# Reading a minibinder interface on the Yersinia ruckeri alkaline proteinase inhibitor

The binder covers a patch of strands and surrounding loops on the alkaline proteinase inhibitor of Yersinia ruckeri, where hydrophobic side chains lie among acidic residues and an arginine. It is a 65-residue minibinder with two helices. All structures and binding effects here are inferred by computation, not observed.

Target sequence: SSLVLPKVGDLSGQWQLQLNVSGAKICDIELKNTPITPDLIWHASGDTDCLSQLLGSAPQGWRPTPDGIMLTDETGSAVAFFERAQNGYENTLPDDAGVIVLRRVQE

Starting binder: MSEEAKREFGREFEEFMKPAGRLLRAVQRNAGPEAYLEFYRFYKALFYLYKYLKFNGLLSEILRA

The two are predicted to dock like this:
Amino acid sequence: SSLVLPKVGDLSGQWQLQLNVSGAKICDIELKNTPITPDLIWHASGDTDCLSQLLGSAPQGWRPTPDGIMLTDETGSAVAFFERAQNGYENTLPDDAGVIVLRRVQE
Amino acid sequence: MSEEAKREFGREFEEFMKPAGRLLRAVQRNAGPEAYLEFYRFYKALFYLYKYLKFNGLLSEILRA
Repeated sequence: SSLVLPKVGDLSGQWQLQLNVSGAKICDIELKNTPITPDLIWHASGDTDCLSQLLGSAPQGWRPTPDGIMLTDETGSAVAFFERAQNGYENTLPDDAGVIVLRRVQE
Repeated sequence: MSEEAKREFGREFEEFMKPAGRLLRAVQRNAGPEAYLEFYRFYKALFYLYKYLKFNGLLSEILRA
């Protein structure tokens, strides 16, 4: 293959989502190493109310993509795309409404 | 555009995204990395077109559970 995706095991774990503005709420999300149906989707879970407010719906799945991470609903349809950036993964909102940053929880 | 037309357009778009996602994964499984990358680019662009239309008031979301 001419493209190597990040491995699920390398991306799984505890993450946080936050709009990149002062005082924005932090939403916890776990990207699990457990596959779900449909195929090529892995289980995601977290603070449903926080995630729903931030993303428009609470993701139930995730998958690696060529340019980062996609969060999905239970059918595997896209909820949000997060692209590789210097400080984690970013979802740039339209019309300069901000950037949602997906970062690992550091121990 | 009428509210009824916006709802109908939104419904059609959301119903299209489900089989599009299934096809993306089928391409990943069966068609090799170059085809997957091209279809991924298409799928992502389709999603952002949906978001653009929604944020600009050109469709209404009616099929969320």

Every mutation is in the binder, and each mutant is compared with the template, the best design so far.

## 1. R25I, Q28L, L37A

Q: In helix 1, Arg25 hydrogen-bonds to the target backbone at Asp39, Thr75 and Gly76, and Gln28 to target Arg63. Leu37 in helix 2 touches target Leu3 and Pro66. What do these nonpolar replacements do?

A: The mutant is predicted to bind far worse. Ile25 touches only target Leu40, Leu28 shifts to target Leu5, and Ala37 keeps its partners. The lost hydrogen bonds are a likely cause.

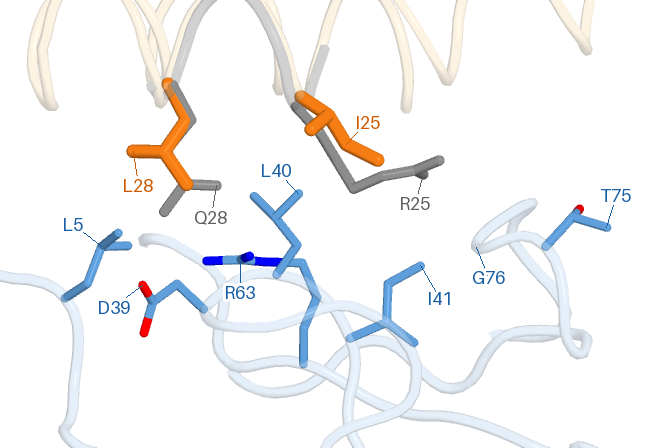
R25I and Q28L (old side chains gray, new orange) with target residues in blue, including Leu5, Asp39, Leu40 and Arg63. Here and below, any dashes link polar atoms that lie close in one sampled model; only those that persist from model to model count as bonds in the text.

## 2. K18S, R25W, F55A

Q: Binder Lys18 grazes target Ser77, Arg25 lies against target Pro38, Leu40 and Ile41, and Phe55 rests on target Pro94. How does replacing all three fare?

A: It is computed to be very unfavorable. Trp25 retains only target Leu40, Ala55 loses contact, and Ser18 stays marginal. An indole probably cannot reproduce arginine's spread of hydrogen bonds.

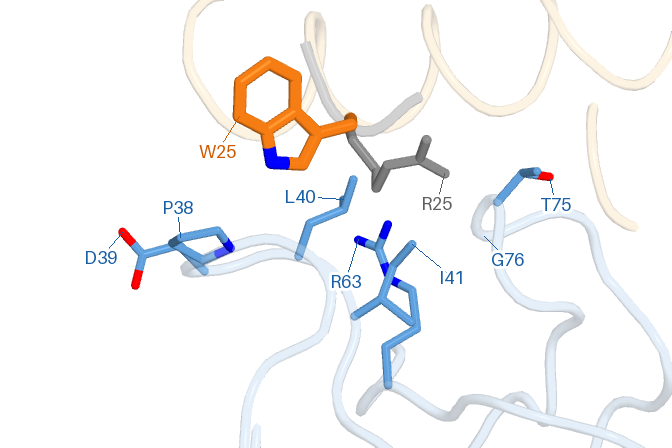
R25W with target Pro38, Asp39, Leu40 and Ile41.

## 3. L24V, R25N, Q28D, F47N

Q: Alongside the hydrogen-bonding Arg25 and Gln28, binder Leu24 brushes target Met70, while Phe47 covers target Ala78, Val79 and Phe81. What if all four shrink?

A: This is predicted to destabilize the complex greatly. The binder cannot be placed reliably, perhaps because both helices give up contacts at once.

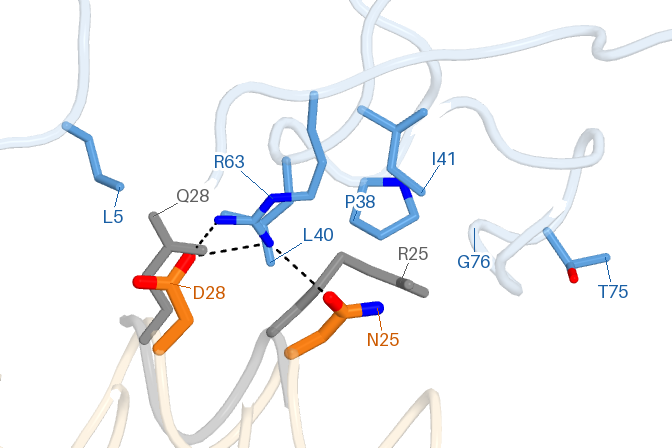
R25N and Q28D with target Leu40, Ile41 and Arg63.

## 4. R25M, P33E, N56K

Q: Binder Arg25 bridges two target loops, Pro33 skims target Ser2, and Asn56 has no steady partner. What follows from this trio?

A: The mutant is predicted to bind worse. Met25 touches target Leu40 and Ile41 but makes no hydrogen bonds. That loss seems to outweigh Glu33's new bond to the target Leu3 backbone and Lys56's salt bridge with target Asp95.

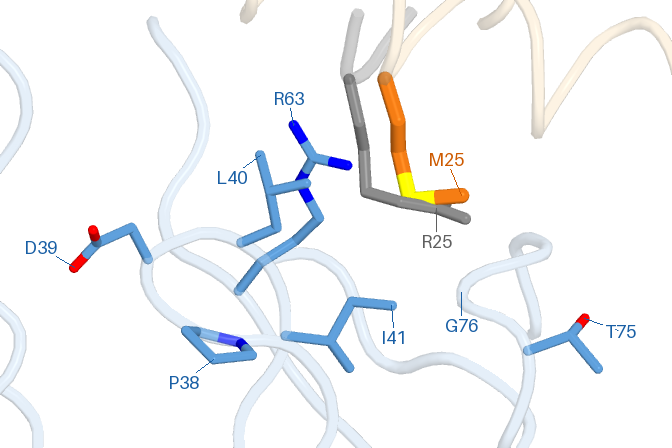
R25M with target Asp39, Leu40, Ile41 and Gly76.

## 5. F9L, S60I

Q: Neither Phe9 in helix 1 nor Ser60 in the binder's tail steadily touches the target. Does changing them matter?

A: The pair is expected to help, and this mutant becomes the template. Neither new residue makes steady target contact, so contacts do not explain the gain.

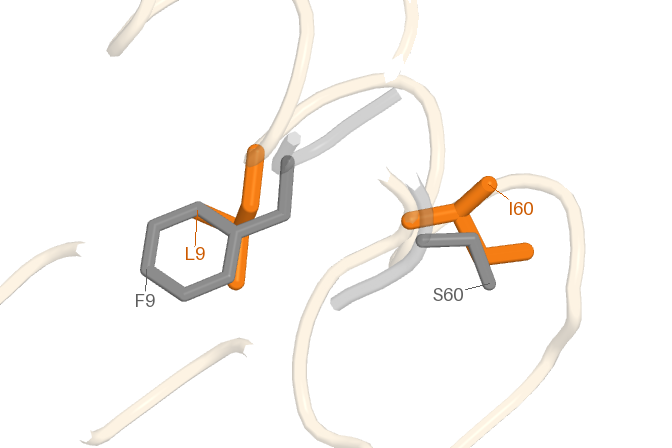
F9L and S60I, with no target residue close enough to draw.

## 6. G10A, L23I, N30R, F55R

Q: Gly10, Leu23 and Asn30 in helix 1 lack target partners, while Phe55 now leans on target Asp95. What is the combined effect?

A: The mutant is about level by the score, so the template stays. Arg55 touches target Pro94 and pairs with Asp95, but an exposed salt bridge may gain little in competition with water.

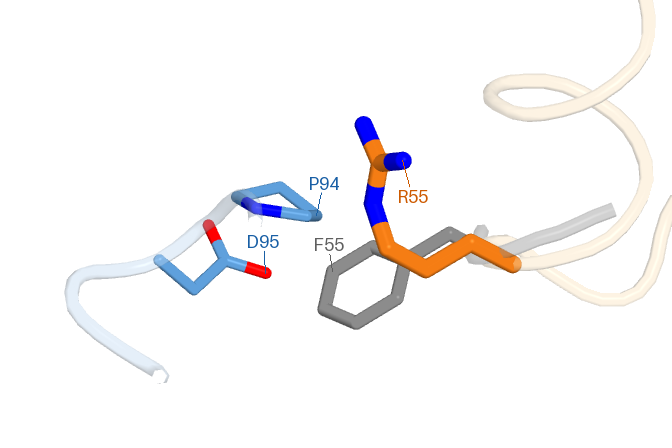
F55R with target Pro94 and Asp95.

## 7. K18R, P33E

Q: Binder Lys18 grazes target Ser77, and Pro33, at the start of helix 2, sits against target Leu3. How do arginine and glutamate compare?

A: Predicted binding hardly changes, and the template stands. Glu33 hydrogen-bonds to target Ser2, and Arg18 brushes target Thr75 and Ser77. Bonds to a potentially mobile chain end may be worth little.

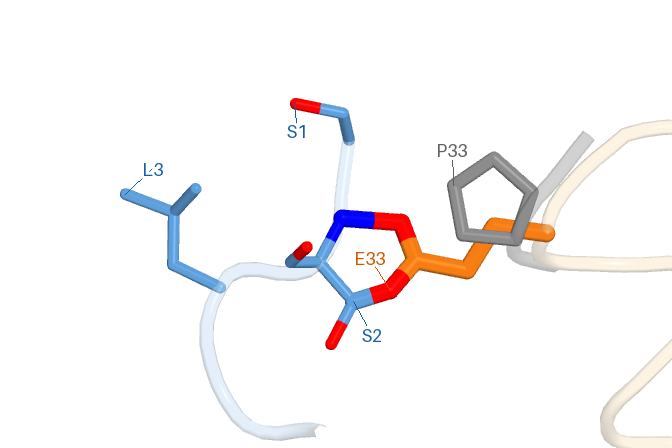
P33E with target Ser1, Ser2 and Leu3.

## 8. R25L, Y36M, Y40K, F47M

Q: Binder Tyr36 hydrogen-bonds to target Arg63, and Tyr40 to target Thr65 and Asp67. What happens when they change along with the loop-binding Arg25 and strand-covering Phe47?

A: Far worse binding is predicted, with no dependable placement of the binder. Removing three rings and several hydrogen-bonding groups probably dismantles the central interface.

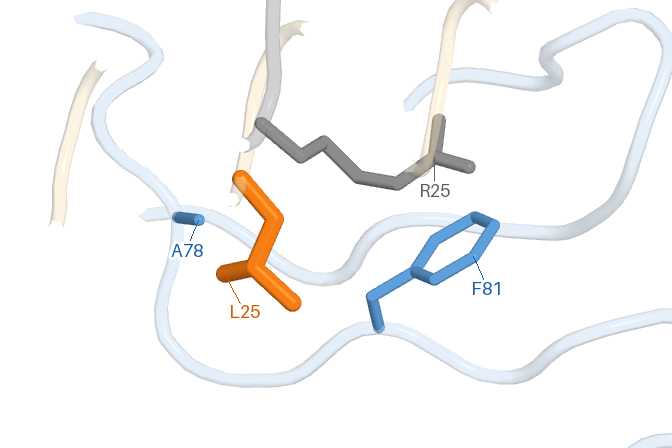
R25L, with the template overlaid on the mutant's pose, and target Ala78 and Phe81.

## 9. K18R, P33E, Y50K

Q: The mutations beside target Ser77 and Leu3 return, joined by one at Tyr50, a helix 2 residue with no steady target contact. What results?

A: This mutant is slightly superior by the score and becomes the template. Arg18 and Glu33 touch the target only lightly, and binder Arg64 pairs with target Glu74, as it also does in mutant 7. That comparison points to Y50K, although Lys50 has no target contact to explain it.

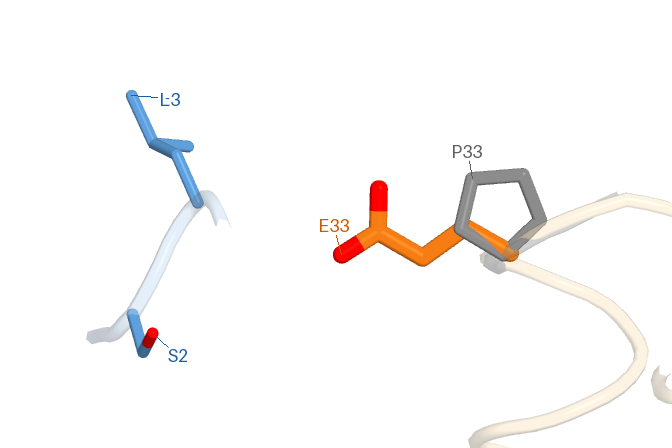
P33E with target Ser2 and Leu3.

## 10. R11E, R18K, A26E, G32S

Q: Binder Arg18 brushes target Thr75 and Ser77. Arg11 and Ala26 in helix 1 and Gly32 in the connecting loop have no steady partners. How does this set fare?

A: It is expected to hurt slightly. Lys18 grazes only target Ser77, and binder Phe55 leaves target Pro94. Added negative charge may suit this acidic surface poorly.

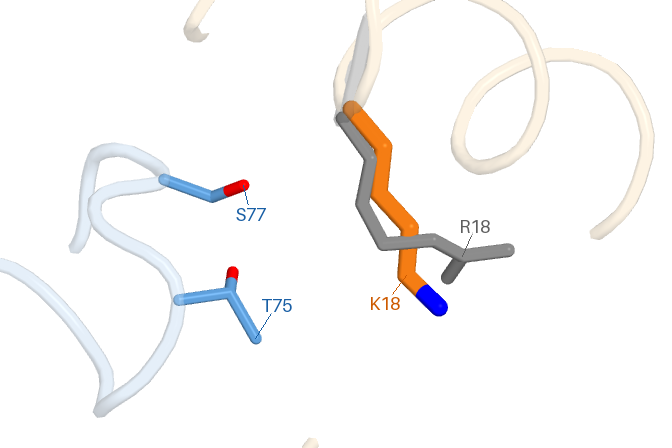
R18K with target Thr75 and Ser77.

## 11. F55R, R64E

Q: Binder Phe55 rests on target Pro94, and Arg64 in the tail pairs with target Glu74. What comes of altering both?

A: The change is computed to be roughly neutral and is not kept. Arg55 still meets target Pro94, while Glu64 loses the salt bridge, suggesting that this pairing is dispensable.

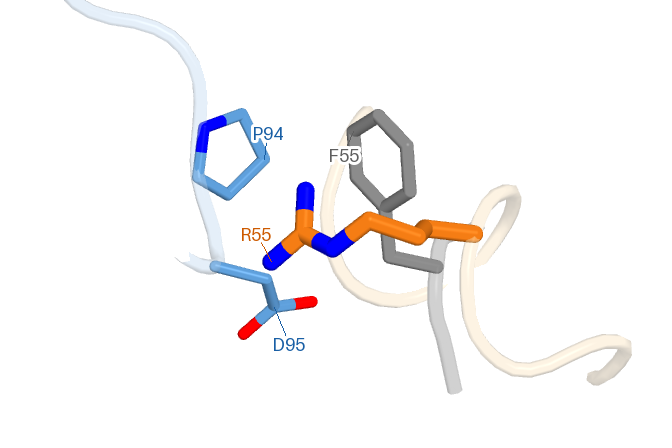
F55R with target Pro94 and Asp95.

## 12. G21S, Y43F, F55R

Q: Binder Tyr43 contacts target Met70, Ala78 and Phe81 and hydrogen-bonds to the Ala78 backbone. Binder Gly21 has no partner, and Phe55 touches target Pro94. What do these mutations do?

A: The mutant is probably inferior by the score. Phe43 keeps only target Phe81, Ser21 skims target Gly76 and Ser77, and Arg55 pairs with target Asp95. The missing hydroxyl is a plausible cause, though it is not tested alone.

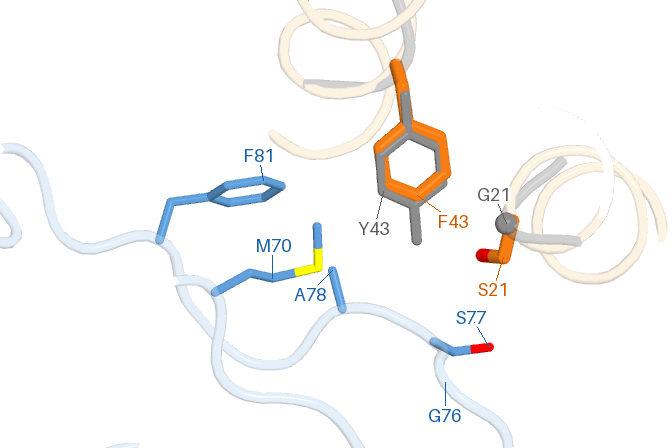
Y43F and G21S with target Met70, Gly76, Ser77, Ala78 and Phe81.

## 13. F47H, K51V, N56K, R64E

Q: In helix 2, Phe47 covers target Ala78, Val79 and Phe81, while Lys51 and Asn56 lack partners. Binder Arg64 pairs with target Glu74. How does this combination compare?

A: It is predicted to stabilize the complex slightly and becomes the template. His47 keeps the ring's contacts, Val51 reaches target Pro94, and Lys56 pairs with target Asp95, while Glu64 only grazes target Glu74. Binder Tyr48 also gains a hydrogen bond to target Glu83. The broader grip of helix 2 may account for the gain.

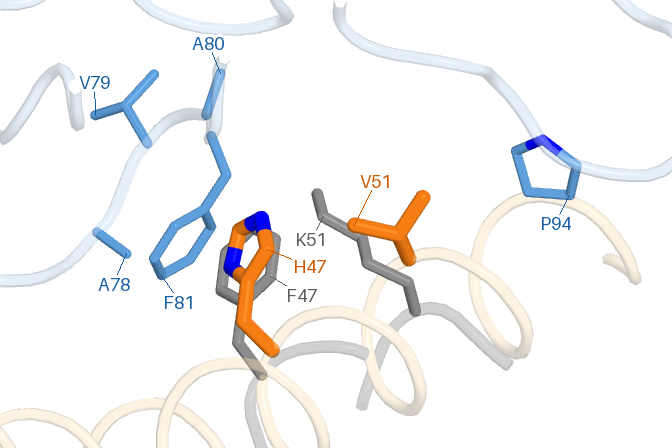
F47H and K51V with target Ala78, Val79, Phe81 and Pro94.

## 14. E14R, E33P, L63P

Q: Binder Glu14 lies near the like-charged target Asp73, Glu33 bonds to the target Leu3 backbone, and Leu63 touches target Ser57. What is the net effect of replacing them?

A: Binding is predicted to stay about the same, and the template remains. Arg14 and Pro63 have no steady partners, while Pro33 still touches target Leu3. Reduced repulsion may offset the lost contacts.

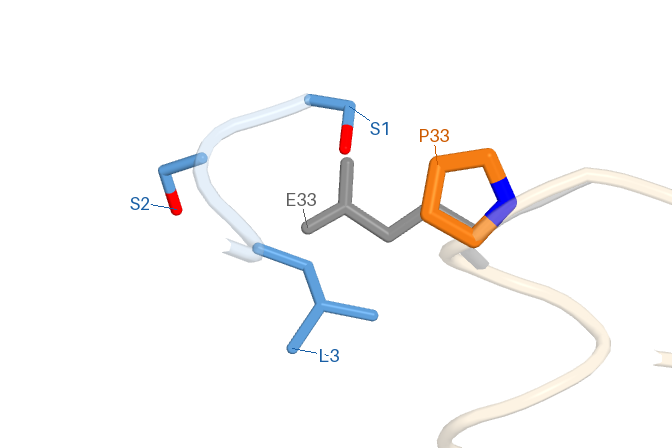
E33P with target Ser1, Ser2 and Leu3.

## 15. R18L, Y40Q, E64N

Q: Binder Tyr40 nestles against target Pro66 and Phe81 while bonding to Thr65 and Asp67. Binder Arg18 and Glu64 make only glancing contacts. What follows when all three change?

A: The mutations are expected to hurt badly, leaving the binder's position uncertain. Y40Q is the likeliest cause, since glutamine can hydrogen-bond but lacks tyrosine's reach and broad ring.

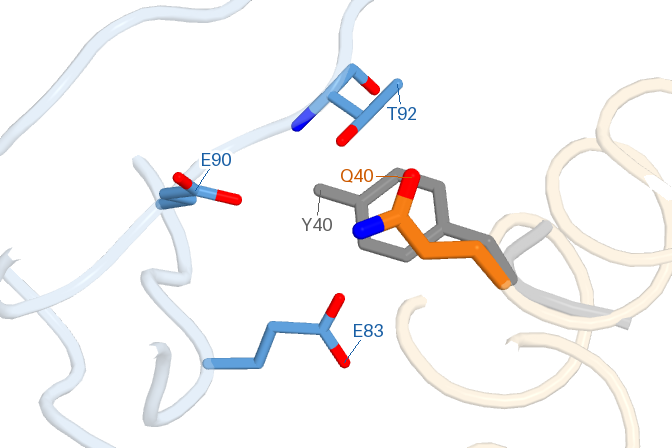
Y40Q, with the template overlaid on the mutant's pose, and target Glu83, Glu90 and Thr92.

## 16. E14R, R22E

Q: In helix 1, Glu14 sits near target Asp73, and Arg22 has no steady partner. What does swapping their charges do?

A: The swap is computed to be about neutral and is not kept. Neither new residue steadily touches the target, so the repulsion from target Asp73 is probably minor.

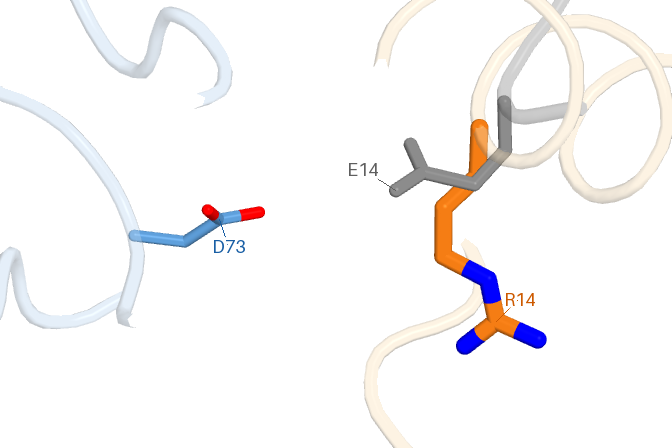
E14R with target Asp73.

## What this target wants

The best design is mutant 13, which carries F9L, K18R, P33E, F47H, Y50K, K51V, N56K, S60I and R64E. It is predicted to bind far better than the start.

Final binder: MSEEAKRELGREFEEFMRPAGRLLRAVQRNAGEEAYLEFYRFYKALHYLKVYLKFKGLLIEILEA

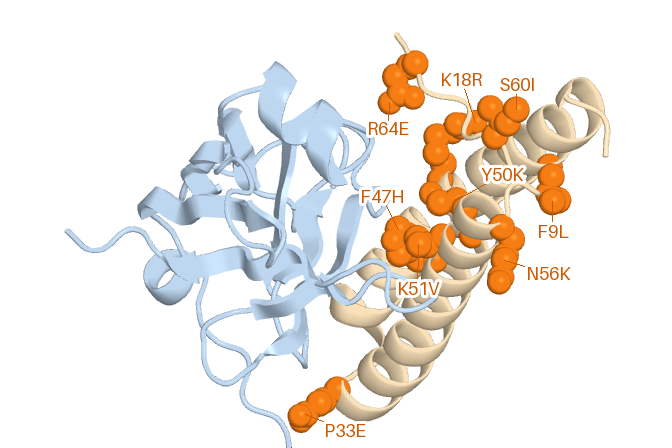
The final complex, with the target pale blue, the binder pale orange and side chains that differ from the start as orange spheres.

The predictions favor arginine at binder position 25, lying against target Leu40 and Ile41 while hydrogen-bonding to the backbone of two loops. They also favor tyrosine at 40 and, less certainly, at 43, each combining ring packing with hydrogen bonding. The best design retains Gln28 and Tyr36 against target Arg63, with Arg29 and Lys44 meeting target acids.

Farther along helix 2, a ring at 47, a small hydrophobic residue at 51 and lysine at 56 are modestly favored as a group. Positions 14, 33, 55 and 64 appear tolerant. The predictions argue against trading Arg25 for hydrophobic or short side chains, stripping the central aromatic rings and, more tentatively, making helix 1 more acidic.